What a Small Bacterial Domain Asks of an Antibody

Target, a DUF5615 domain-containing protein from Bacteria division WOR-3, possibly one domain of it: MKINIGYLEGTDPLILSRCAALGINTIPLSNGWDNHGKYIGLLSKTDNVSLVIAYLHKLIAPPEMETKPGDFLNACKIHRIPVLVICHEKMIAQAKKKLSGVKAKLYWVTPATFFDTVMKILKMK
Starting antibody Fv, VH then VL: VH: DVKLVESGGGLVKLGGSLKLSCAASGFILNHYKMSWVRQTPEKRLELVAVILPLGVGTYYPDTVKGRFTISRDNAQNTLYLQMSSLKSEDTALYYCARTDGPELGAMDYWGQGTTLTVSS VL: DVVMTQTPLSLPVSLGDQASISCRSSQSVLGDDGNNYLHWYLQKPGQSPKLLIYKGSNRFSGVPDRFSGSGSGTDFTLKISRVEAEDLGVYFCSQDKNGRPTFGGGTKLEIK

Predicted structure:
Amino acid sequence: MKINIGYLEGTDPLILSRCAALGINTIPLSNGWDNHGKYIGLLSKTDNVSLVIAYLHKLIAPPEMETKPGDFLNACKIHRIPVLVICHEKMIAQAKKKLSGVKAKLYWVTPATFFDTVMKILKMK
Amino acid sequence: DVKLVESGGGLVKLGGSLKLSCAASGFILNHYKMSWVRQTPEKRLELVAVILPLGVGTYYPDTVKGRFTISRDNAQNTLYLQMSSLKSEDTALYYCARTDGPELGAMDYWGQGTTLTVSS
Amino acid sequence: DVVMTQTPLSLPVSLGDQASISCRSSQSVLGDDGNNYLHWYLQKPGQSPKLLIYKGSNRFSGVPDRFSGSGSGTDFTLKISRVEAEDLGVYFCSQDKNGRPTFGGGTKLEIK
Repeated sequence: MKINIGYLEGTDPLILSRCAALGINTIPLSNGWDNHGKYIGLLSKTDNVSLVIAYLHKLIAPPEMETKPGDFLNACKIHRIPVLVICHEKMIAQAKKKLSGVKAKLYWVTPATFFDTVMKILKMK
Repeated sequence: DVKLVESGGGLVKLGGSLKLSCAASGFILNHYKMSWVRQTPEKRLELVAVILPLGVGTYYPDTVKGRFTISRDNAQNTLYLQMSSLKSEDTALYYCARTDGPELGAMDYWGQGTTLTVSS
Repeated sequence: DVVMTQTPLSLPVSLGDQASISCRSSQSVLGDDGNNYLHWYLQKPGQSPKLLIYKGSNRFSGVPDRFSGSGSGTDFTLKISRVEAEDLGVYFCSQDKNGRPTFGGGTKLEIK
């Protein structure tokens, strides 16, 4: 049985290739404004998504859009899907402030720590 | 069968208000990014308002911000544009359009439009 | 805002001719996913716009193969290999990279 990971637009293709090499299926998801895949707010149990990965800047709407970060991650909260937030080390404190209203489970990683964290969350190897 | 039908256009005086409707069928309106786009008498297309899936966000260009409000009624599967403080520049044919995010990223269905004329 | 510039504004042709329409954007419309969020619409006389080409080069359902789109980033072209009467109307390019679409000024394809 393959493990399914959802990913937002802009995810590094190398990350996706490494997942594929380990038999992890990747499913494109949309934040609503990038027109990429299924809108993340419409995720349900039938999608069988174990984890969502996203760069920080894809979780923050453009300033001209009026939206709240917690609103579009609500499906991840409801279905207990953890969200792995990729950002530069220097930005983690600011990112936690910007996403402080999000009730879904967030994991904070850099590109260097990303893959080890994925493996731990999915309980692989 | 995806279908969009706009209504509610008409003749309105400067400074007046009007609410446009867009009845949607063949899809769940709330699951799509929806837009109001107007076509001016000079035939130029201009975005007027955007509402994101599940209503999680909206956008208005500066030309209409504060005067126009996009909304939807999910029970009736209907999109709205509430317009106020109307100006002569608002005279146009108003379309609603659906954007298909998963595959196309484009406005795959448009209604027939409804005309607003703002008179002095 | 991303400004879309189309040329020519008017394109007179004879039936059977090839037609070529240019669209330039003030900013790149290339997404991080490698897709160009540049689309072409045809508005026939008395009708609403209809999607013709999406993401630079993909024909929408039911669009004849005589239509082709090309280009990347900021510079795009729509070609019609053999113009038919049903192709007459106004062609608009549009970008929707960040959820706020903008439109070109249109190109009127008309018979000489």

Where does this antibody sit? Mostly on target loops: Glu9 and Gly10, the stretch from Gly32 to Leu42, and Glu64 to Thr67. In VH, Leu52, Pro53, Leu54 and Val56 of CDR-H2 cover Gly32, Trp33, Tyr39, Gly41, Leu42 and Asp71, while Tyr59 lies on Glu64 and Met65. In VL, Asp32 and Asp33 of CDR-L1 meet Glu9, and CDR-L3 reaches Trp33, Asn35 and Glu64. Each chain is numbered sequentially. Every structure and every outcome here is computed, not measured. Each variant is built on the current lead, which at first is the starting antibody.

Describe how the VH G105R/VL D33I/VL R100N variant binds the target compared with the current lead.
Result: It is predicted to bind more weakly, so the lead stays. In CDR-H3, Arg105 gains a salt bridge with Glu9 and a side-chain hydrogen bond to the backbone of Asp34. In VL, Asn100 loses Arg100's salt bridge with Glu64, and Ile33 swaps contact with His36 for contact with Glu9. One plausible cost is the greasy Ile33 against a charged residue.

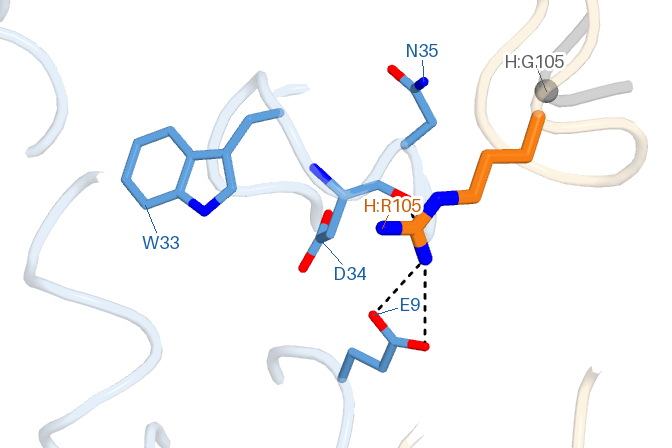
VH G105R near target Glu9, Trp33, Asp34 and Asn35, with the old side chain gray, the new one orange and the target blue. The close-ups each come from a single predicted structure, whose polar contacts are dashed; the discussion ignores those that don't recur across predictions.

Were the binder to carry VH P53M/VH L54V/VL D33Y, how would it fare against the target relative to the current lead?
Result: Much worse, by prediction, and the lead is unchanged. The model settles on no reliable pose, so only the old contacts can be described. Pro53 covers Tyr39, Leu54 covers Tyr39, Gly41 and Leu42, and VL Asp33 touches His36 with Glu9's like charge nearby. Val54 is smaller than leucine and may cover less of that nonpolar patch, though the three mutations are not separated.

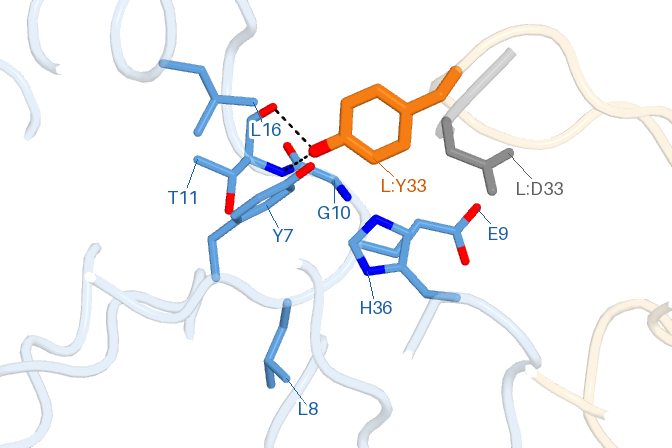
VL D33Y near target Tyr7, Leu8, Glu9, Gly10, Thr11, Leu16 and His36.

Does VH T58L/VH Y59E/VL D96N make the binder–target association less stable?
Result: Yes, the association is predicted to be less stable, and the lead holds. Leu58 and Asn96 keep their predecessors' backbone hydrogen bonds, to Glu66 and Asn35. Glu59 still touches Met65 but leaves Glu64, perhaps because two acids repel. Elsewhere, VH Lys33 gains hydrogen bonds to Gly32, Asp34 and Asn35, while VL Arg100 loses its salt bridge with Glu64.

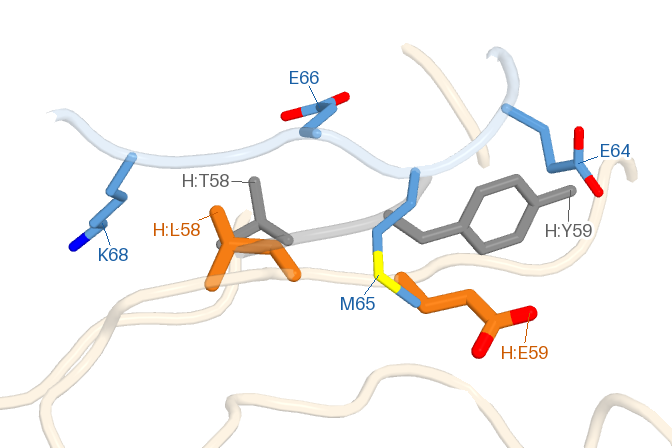
VH T58L and Y59E near target Glu64, Met65, Glu66 and Lys68.

Describe how the VH H31F/VH P53H/VH Y59K variant binds the target compared with the current lead.
Result: It is predicted to bind far more weakly, and the lead remains. No dependable pose emerges. In the lead, His31 of CDR-H1 rests on Leu42, Pro53 on Tyr39, and Tyr59 on Glu64 and Met65. Lys59 has the right charge for Glu64, but it lacks an aromatic ring to cover Met65, which may matter more.

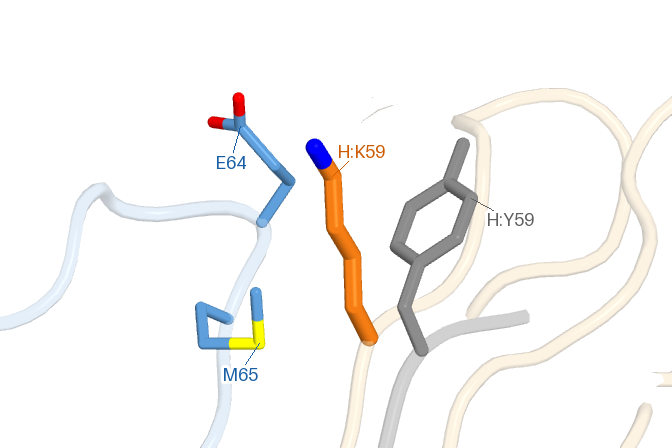
VH Y59K near target Glu64 and Met65.

Were the binder to carry VH G57Y/VL D32L/VL R100Y, how would it fare against the target relative to the current lead?
Result: Much worse, the prediction says, so nothing is carried forward. Again the pose is unreliable. The lead's Gly57 makes only light contact with Glu66 and Thr67, Asp32 gives Glu9 a backbone hydrogen bond, and Arg100 holds a salt bridge with Glu64. A bulky tyrosine in place of glycine at 57 may simply crowd the target, but the other two mutations could also contribute.

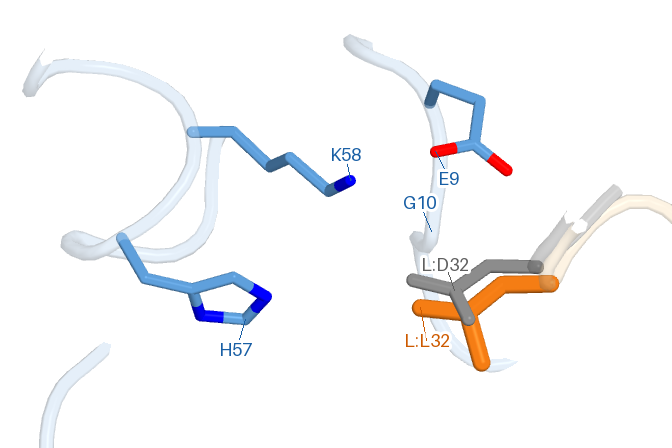
VL D32L near target Glu9, Gly10, His57 and Lys58, with the variant laid onto the earlier design's pose.

Does VH G57A/VH Y59F/VL D96E make the binder–target association less stable?
Result: No, stability is predicted to be about the same, and the lead is kept. Ala57 adds contact with Met65 and Thr67, Phe59 stays on Glu64 and Met65, and Glu96 preserves the backbone hydrogen bond to Asn35. Phenylalanine keeps the aromatic ring and drops only the hydroxyl, which suggests that the ring is the part that counts at 59.

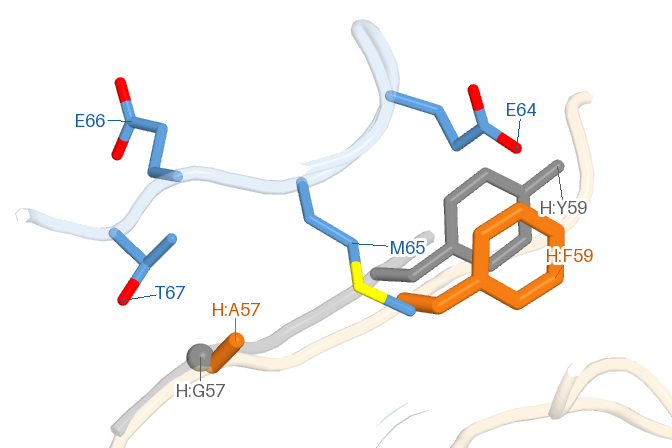
VH Y59F and G57A near target Glu64, Met65, Glu66 and Thr67.

Describe how the VH P102D/VL D32Y/VL Y37G variant binds the target compared with the current lead.
Result: It is predicted to bind about as well as the lead, which stays in place. Asp102 in CDR-H3 remains on Gly37 and adds a side-chain hydrogen bond to the backbone of Lys38. Tyr32 keeps the backbone hydrogen bond to Glu9 and removes a like charge. Gly37 in VL, having no side chain, gives up Tyr37's contact with the target's Asn35. The gains and losses may roughly cancel.

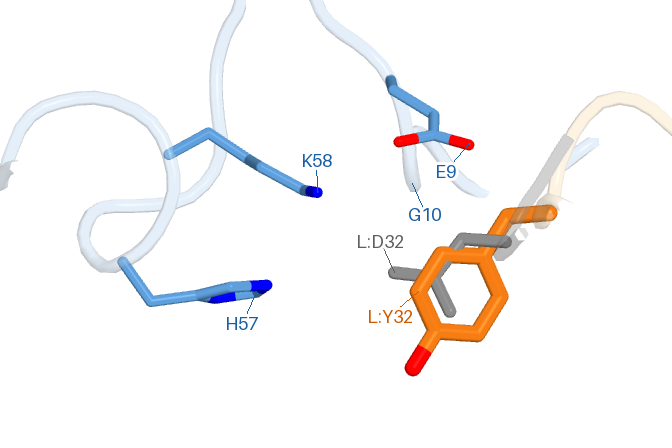
VL D32Y near target Glu9, Gly10, His57 and Lys58.

Were the binder to carry VH L52A/VH G57S/VH Y59W, how would it fare against the target relative to the current lead?
Result: Worse, by prediction, and the lead stands. Trp59 still covers Glu64 and Met65, and Ser57 gains contact with Thr67. Ala52, however, keeps Gly32 but loses Trp33, and VH Thr58's backbone hydrogen bond to Glu66 disappears. The likeliest weakness is alanine's small side chain, which offers Trp33 less nonpolar surface.

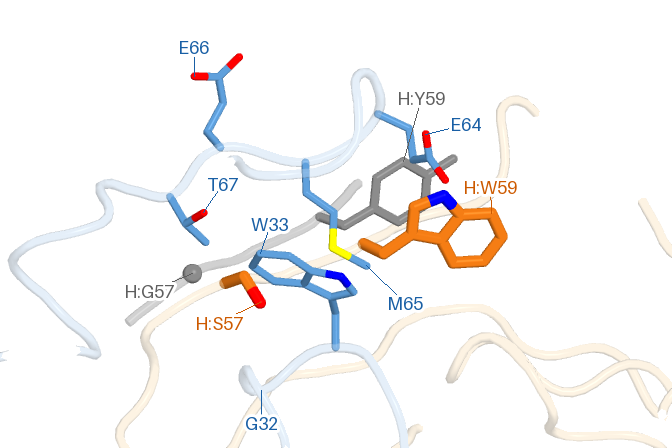
VH Y59W and G57S near target Gly32, Trp33, Glu64, Met65, Glu66 and Thr67.

Does VH T58I/VL N98L/VL R100Q make the binder–target association less stable?
Result: No, the association is predicted to become more stable, and this variant is the new current lead. Ile58 retains the backbone hydrogen bond to Glu66. Leu98 in CDR-L3, like Asn98 before it, makes only light contact, now with Trp33 and Met65. Gln100 gives up the salt bridge with Glu64 for faint contact with Pro62, Glu64 and Met65. These contacts do not explain the gain, and the mutations are not tested apart.

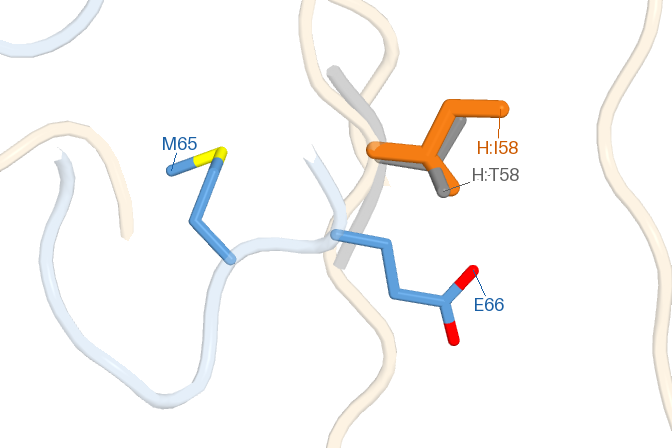
VH T58I near target Met65 and Glu66.

Describe how the VH P102Q/VL L98N/VL G99Y variant binds the target compared with the current lead.
Result: It is predicted to bind more tightly, and it takes over as the current lead. Tyr99 keeps Gly99's backbone hydrogen bond with Trp33, covers Trp33, Pro62 and Met65, and adds a hydrogen bond to Glu64. Gln102 moves from Gly37 to Lys38, and Asn98 returns with light contacts. VH Gly105 and VL Lys97 also gain backbone hydrogen bonds to Asn35. A plausible source of the gain is an aromatic side chain where glycine offers none.

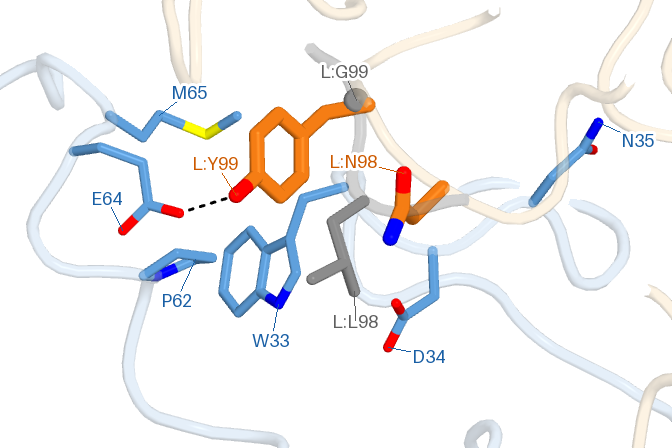
VL G99Y and L98N near target Trp33, Asp34, Asn35, Pro62, Glu64 and Met65.

Were the binder to carry VH K33N/VL D96N/VL Y99M, how would it fare against the target relative to the current lead?
Result: Better, the prediction says, and the variant becomes the current lead. Asn96 keeps the backbone hydrogen bond to the target's Asn35 and adds a side-chain one. Met99 gives up Tyr99's hydrogen bonds but covers Trp33, Asp34 and Asn35, while VL Gln100 now hydrogen-bonds to Glu64. VH position 33 has no steady contact before or after. The extra polar match between Asn96 and Asn35 may help, though its share is unknown.

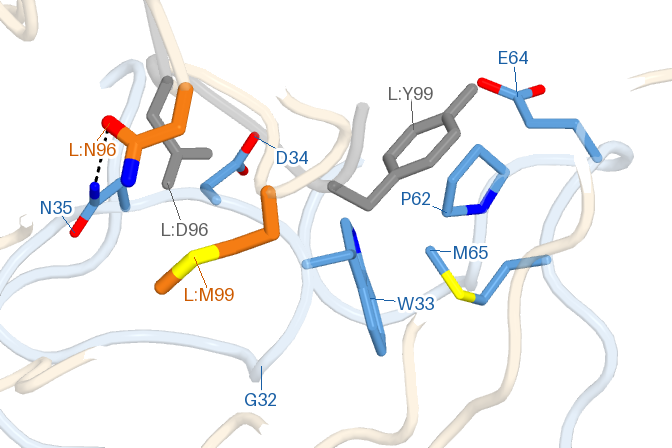
VL Y99M and D96N near target Gly32, Trp33, Asp34, Asn35, Pro62, Glu64 and Met65.

Does VH L54W/VH Y59R/VL M99K make the binder–target association less stable?
Result: Yes, much less stable by prediction, so the lead is retained. The model gives no trustworthy pose. What is at stake is Leu54 on Tyr39, Gly41 and Leu42, Tyr59 on Glu64 and Met65, and Met99 on Trp33, Asp34 and Asn35. Two of the mutations put a charge where an uncharged side chain covers a largely nonpolar surface, a likely but unproven cause.

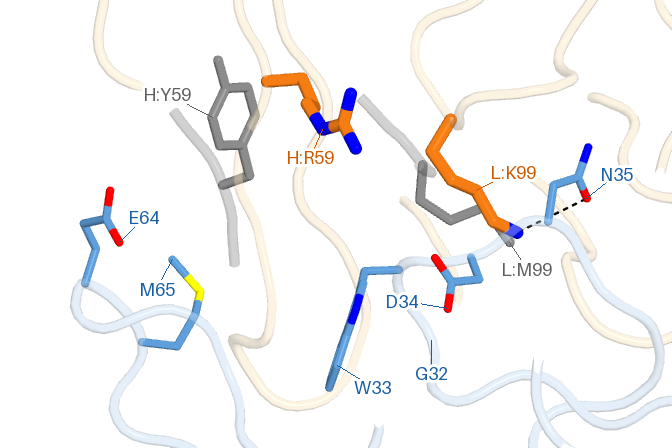
VL M99K and VH Y59R near target Gly32, Trp33, Asp34, Asn35, Glu64 and Met65.

Describe how the VH I58T/VH E103L/VL M99Y variant binds the target compared with the current lead.
Result: It is predicted to bind about equally well, and the lead is unchanged. Tyr99 restores the backbone hydrogen bond with Trp33, the contacts with Trp33, Pro62 and Met65, and the hydrogen bond to Glu64. Thr58 loses the backbone hydrogen bond to Glu66, but VH Val56 gains one there and another to Thr67. Position 103 touches nothing steadily either way. Methionine and tyrosine may be interchangeable at 99 because both are large enough to cover Trp33.

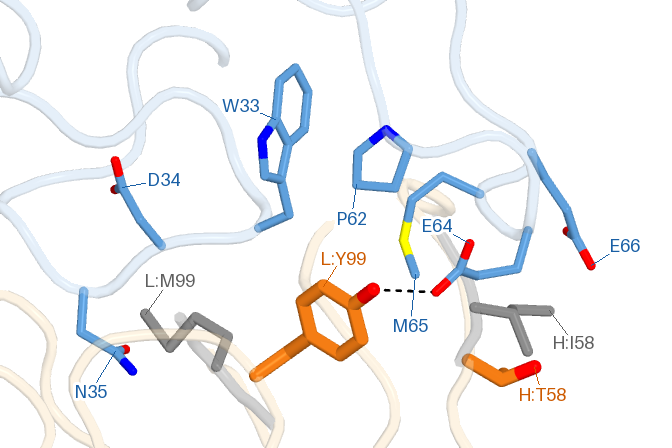
VL M99Y and VH I58T near target Trp33, Asp34, Asn35, Pro62, Glu64, Met65 and Glu66.

Were the binder to carry VH G57Y/VH Y59E/VL D32K, how would it fare against the target relative to the current lead?
Result: Much worse, by prediction, and the lead stays. No pose can be relied on. In the lead, Asp32 has Glu9's like charge close by, yet its side chain hydrogen-bonds to His36 and to the backbone of Gly10 and Thr11. Lys32 could attract Glu9, but it may fail to replace that network. Tyr57 and Glu59 change the interface too, so the blame is shared.

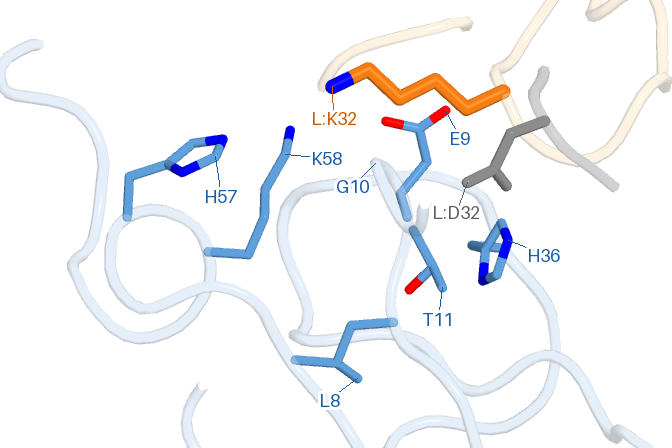
VL D32K near target Leu8, Glu9, Gly10, Thr11, His36, His57 and Lys58, with the variant laid onto the earlier design's pose.

Does VH L54F/VH G105D/VL N96L make the binder–target association less stable?
Result: Yes, it is predicted to be far less stable, and the lead holds. The whole pose shifts. Phe54 stays on Tyr39 and Leu42 but leaves Gly41, Asp105 loses Gly105's backbone hydrogen bond to Asn35, and Leu96 keeps only its backbone one. VH Tyr59 also leaves Met65. Leucine's side chain cannot hydrogen-bond to Asn35, which may be part of the loss.

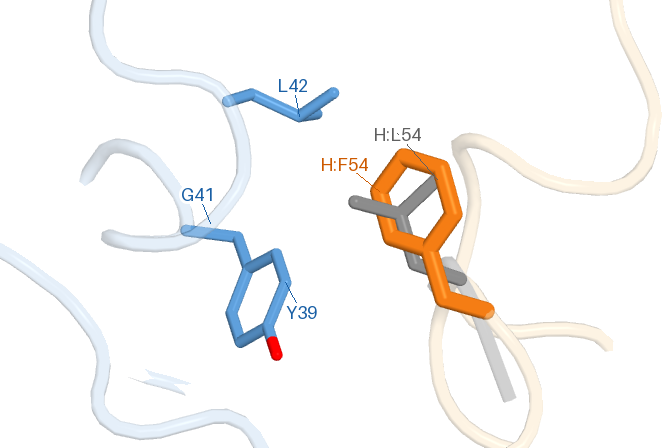
VH L54F near target Tyr39, Gly41 and Leu42.

Describe how the VH I58R/VL Y37H/VL N98F variant binds the target compared with the current lead.
Result: It is predicted to bind far more weakly, and the lead is kept. Arg58 retains the backbone hydrogen bond to Glu66. His37 makes only light contact where Tyr37 covers Asn35 and hydrogen-bonds to its backbone, and Phe98 finds no steady partner. VH Gly105 loses its hydrogen bond to Asn35, and VL Asp32 its bond to Gly10. This combined loss of polar contacts is a reasonable explanation, but not a proven one.

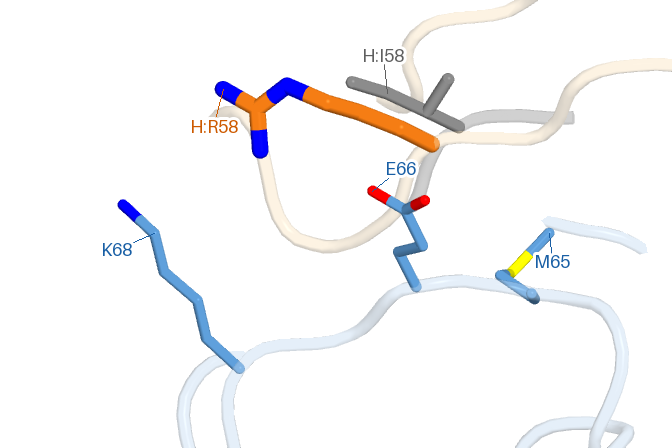
VH I58R near target Met65, Glu66 and Lys68.

So which design is best overall? It is the VH K33N/VL D96N/VL Y99M variant, predicted to bind far better than the starting antibody. Relative to that start it carries K33N, T58I and P102Q in VH, and D96N, G99M and R100Q in VL.
Best design, VH then VL: VH: DVKLVESGGGLVKLGGSLKLSCAASGFILNHYNMSWVRQTPEKRLELVAVILPLGVGIYYPDTVKGRFTISRDNAQNTLYLQMSSLKSEDTALYYCARTDGQELGAMDYWGQGTTLTVSS VL: DVVMTQTPLSLPVSLGDQASISCRSSQSVLGDDGNNYLHWYLQKPGQSPKLLIYKGSNRFSGVPDRFSGSGSGTDFTLKISRVEAEDLGVYFCSQNKNMQPTFGGGTKLEIK

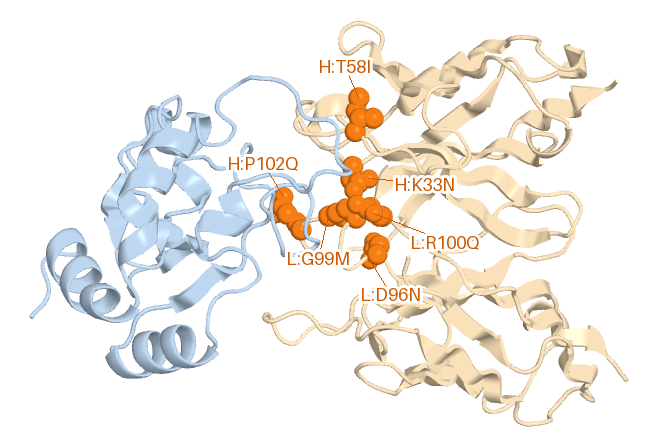
The whole final complex, with the target pale blue, the binder pale orange and the side chains that differ from the start shown as orange spheres.

What, then, does this target want from a binder? On the VH side, the predictions favor a nonpolar CDR-H2 surface over Trp33, Tyr39 and Leu42. Leu54 is the safest choice, since valine, tryptophan and phenylalanine all appear in much weaker variants, and Leu52 and Pro53 are also best left alone. Position 59 favors an aromatic ring over Glu64 and Met65: tyrosine and phenylalanine serve, tryptophan appears only in a weaker group, and glutamate, lysine and arginine only in losing ones. Position 57 should stay small, as tyrosine there fails in both groups that carry it. Position 58 accepts isoleucine or threonine.

On the VL side, the predictions favor a large, uncharged side chain at 99 to cover Trp33, either methionine or tyrosine, but not lysine. Asn35 rewards polar partners, with asparagine at 96 in the best design and leucine there in a much weaker one. Asp32 is worth keeping for its hydrogen bonds, and Asp33 for want of a better replacement, since isoleucine and tyrosine both lose. Arg100's salt bridge with Glu64 looks dispensable, because glutamine sits there in every improved design. All of these mutations are tested in groups, so each lesson is a leaning of the predictions, not a proven rule.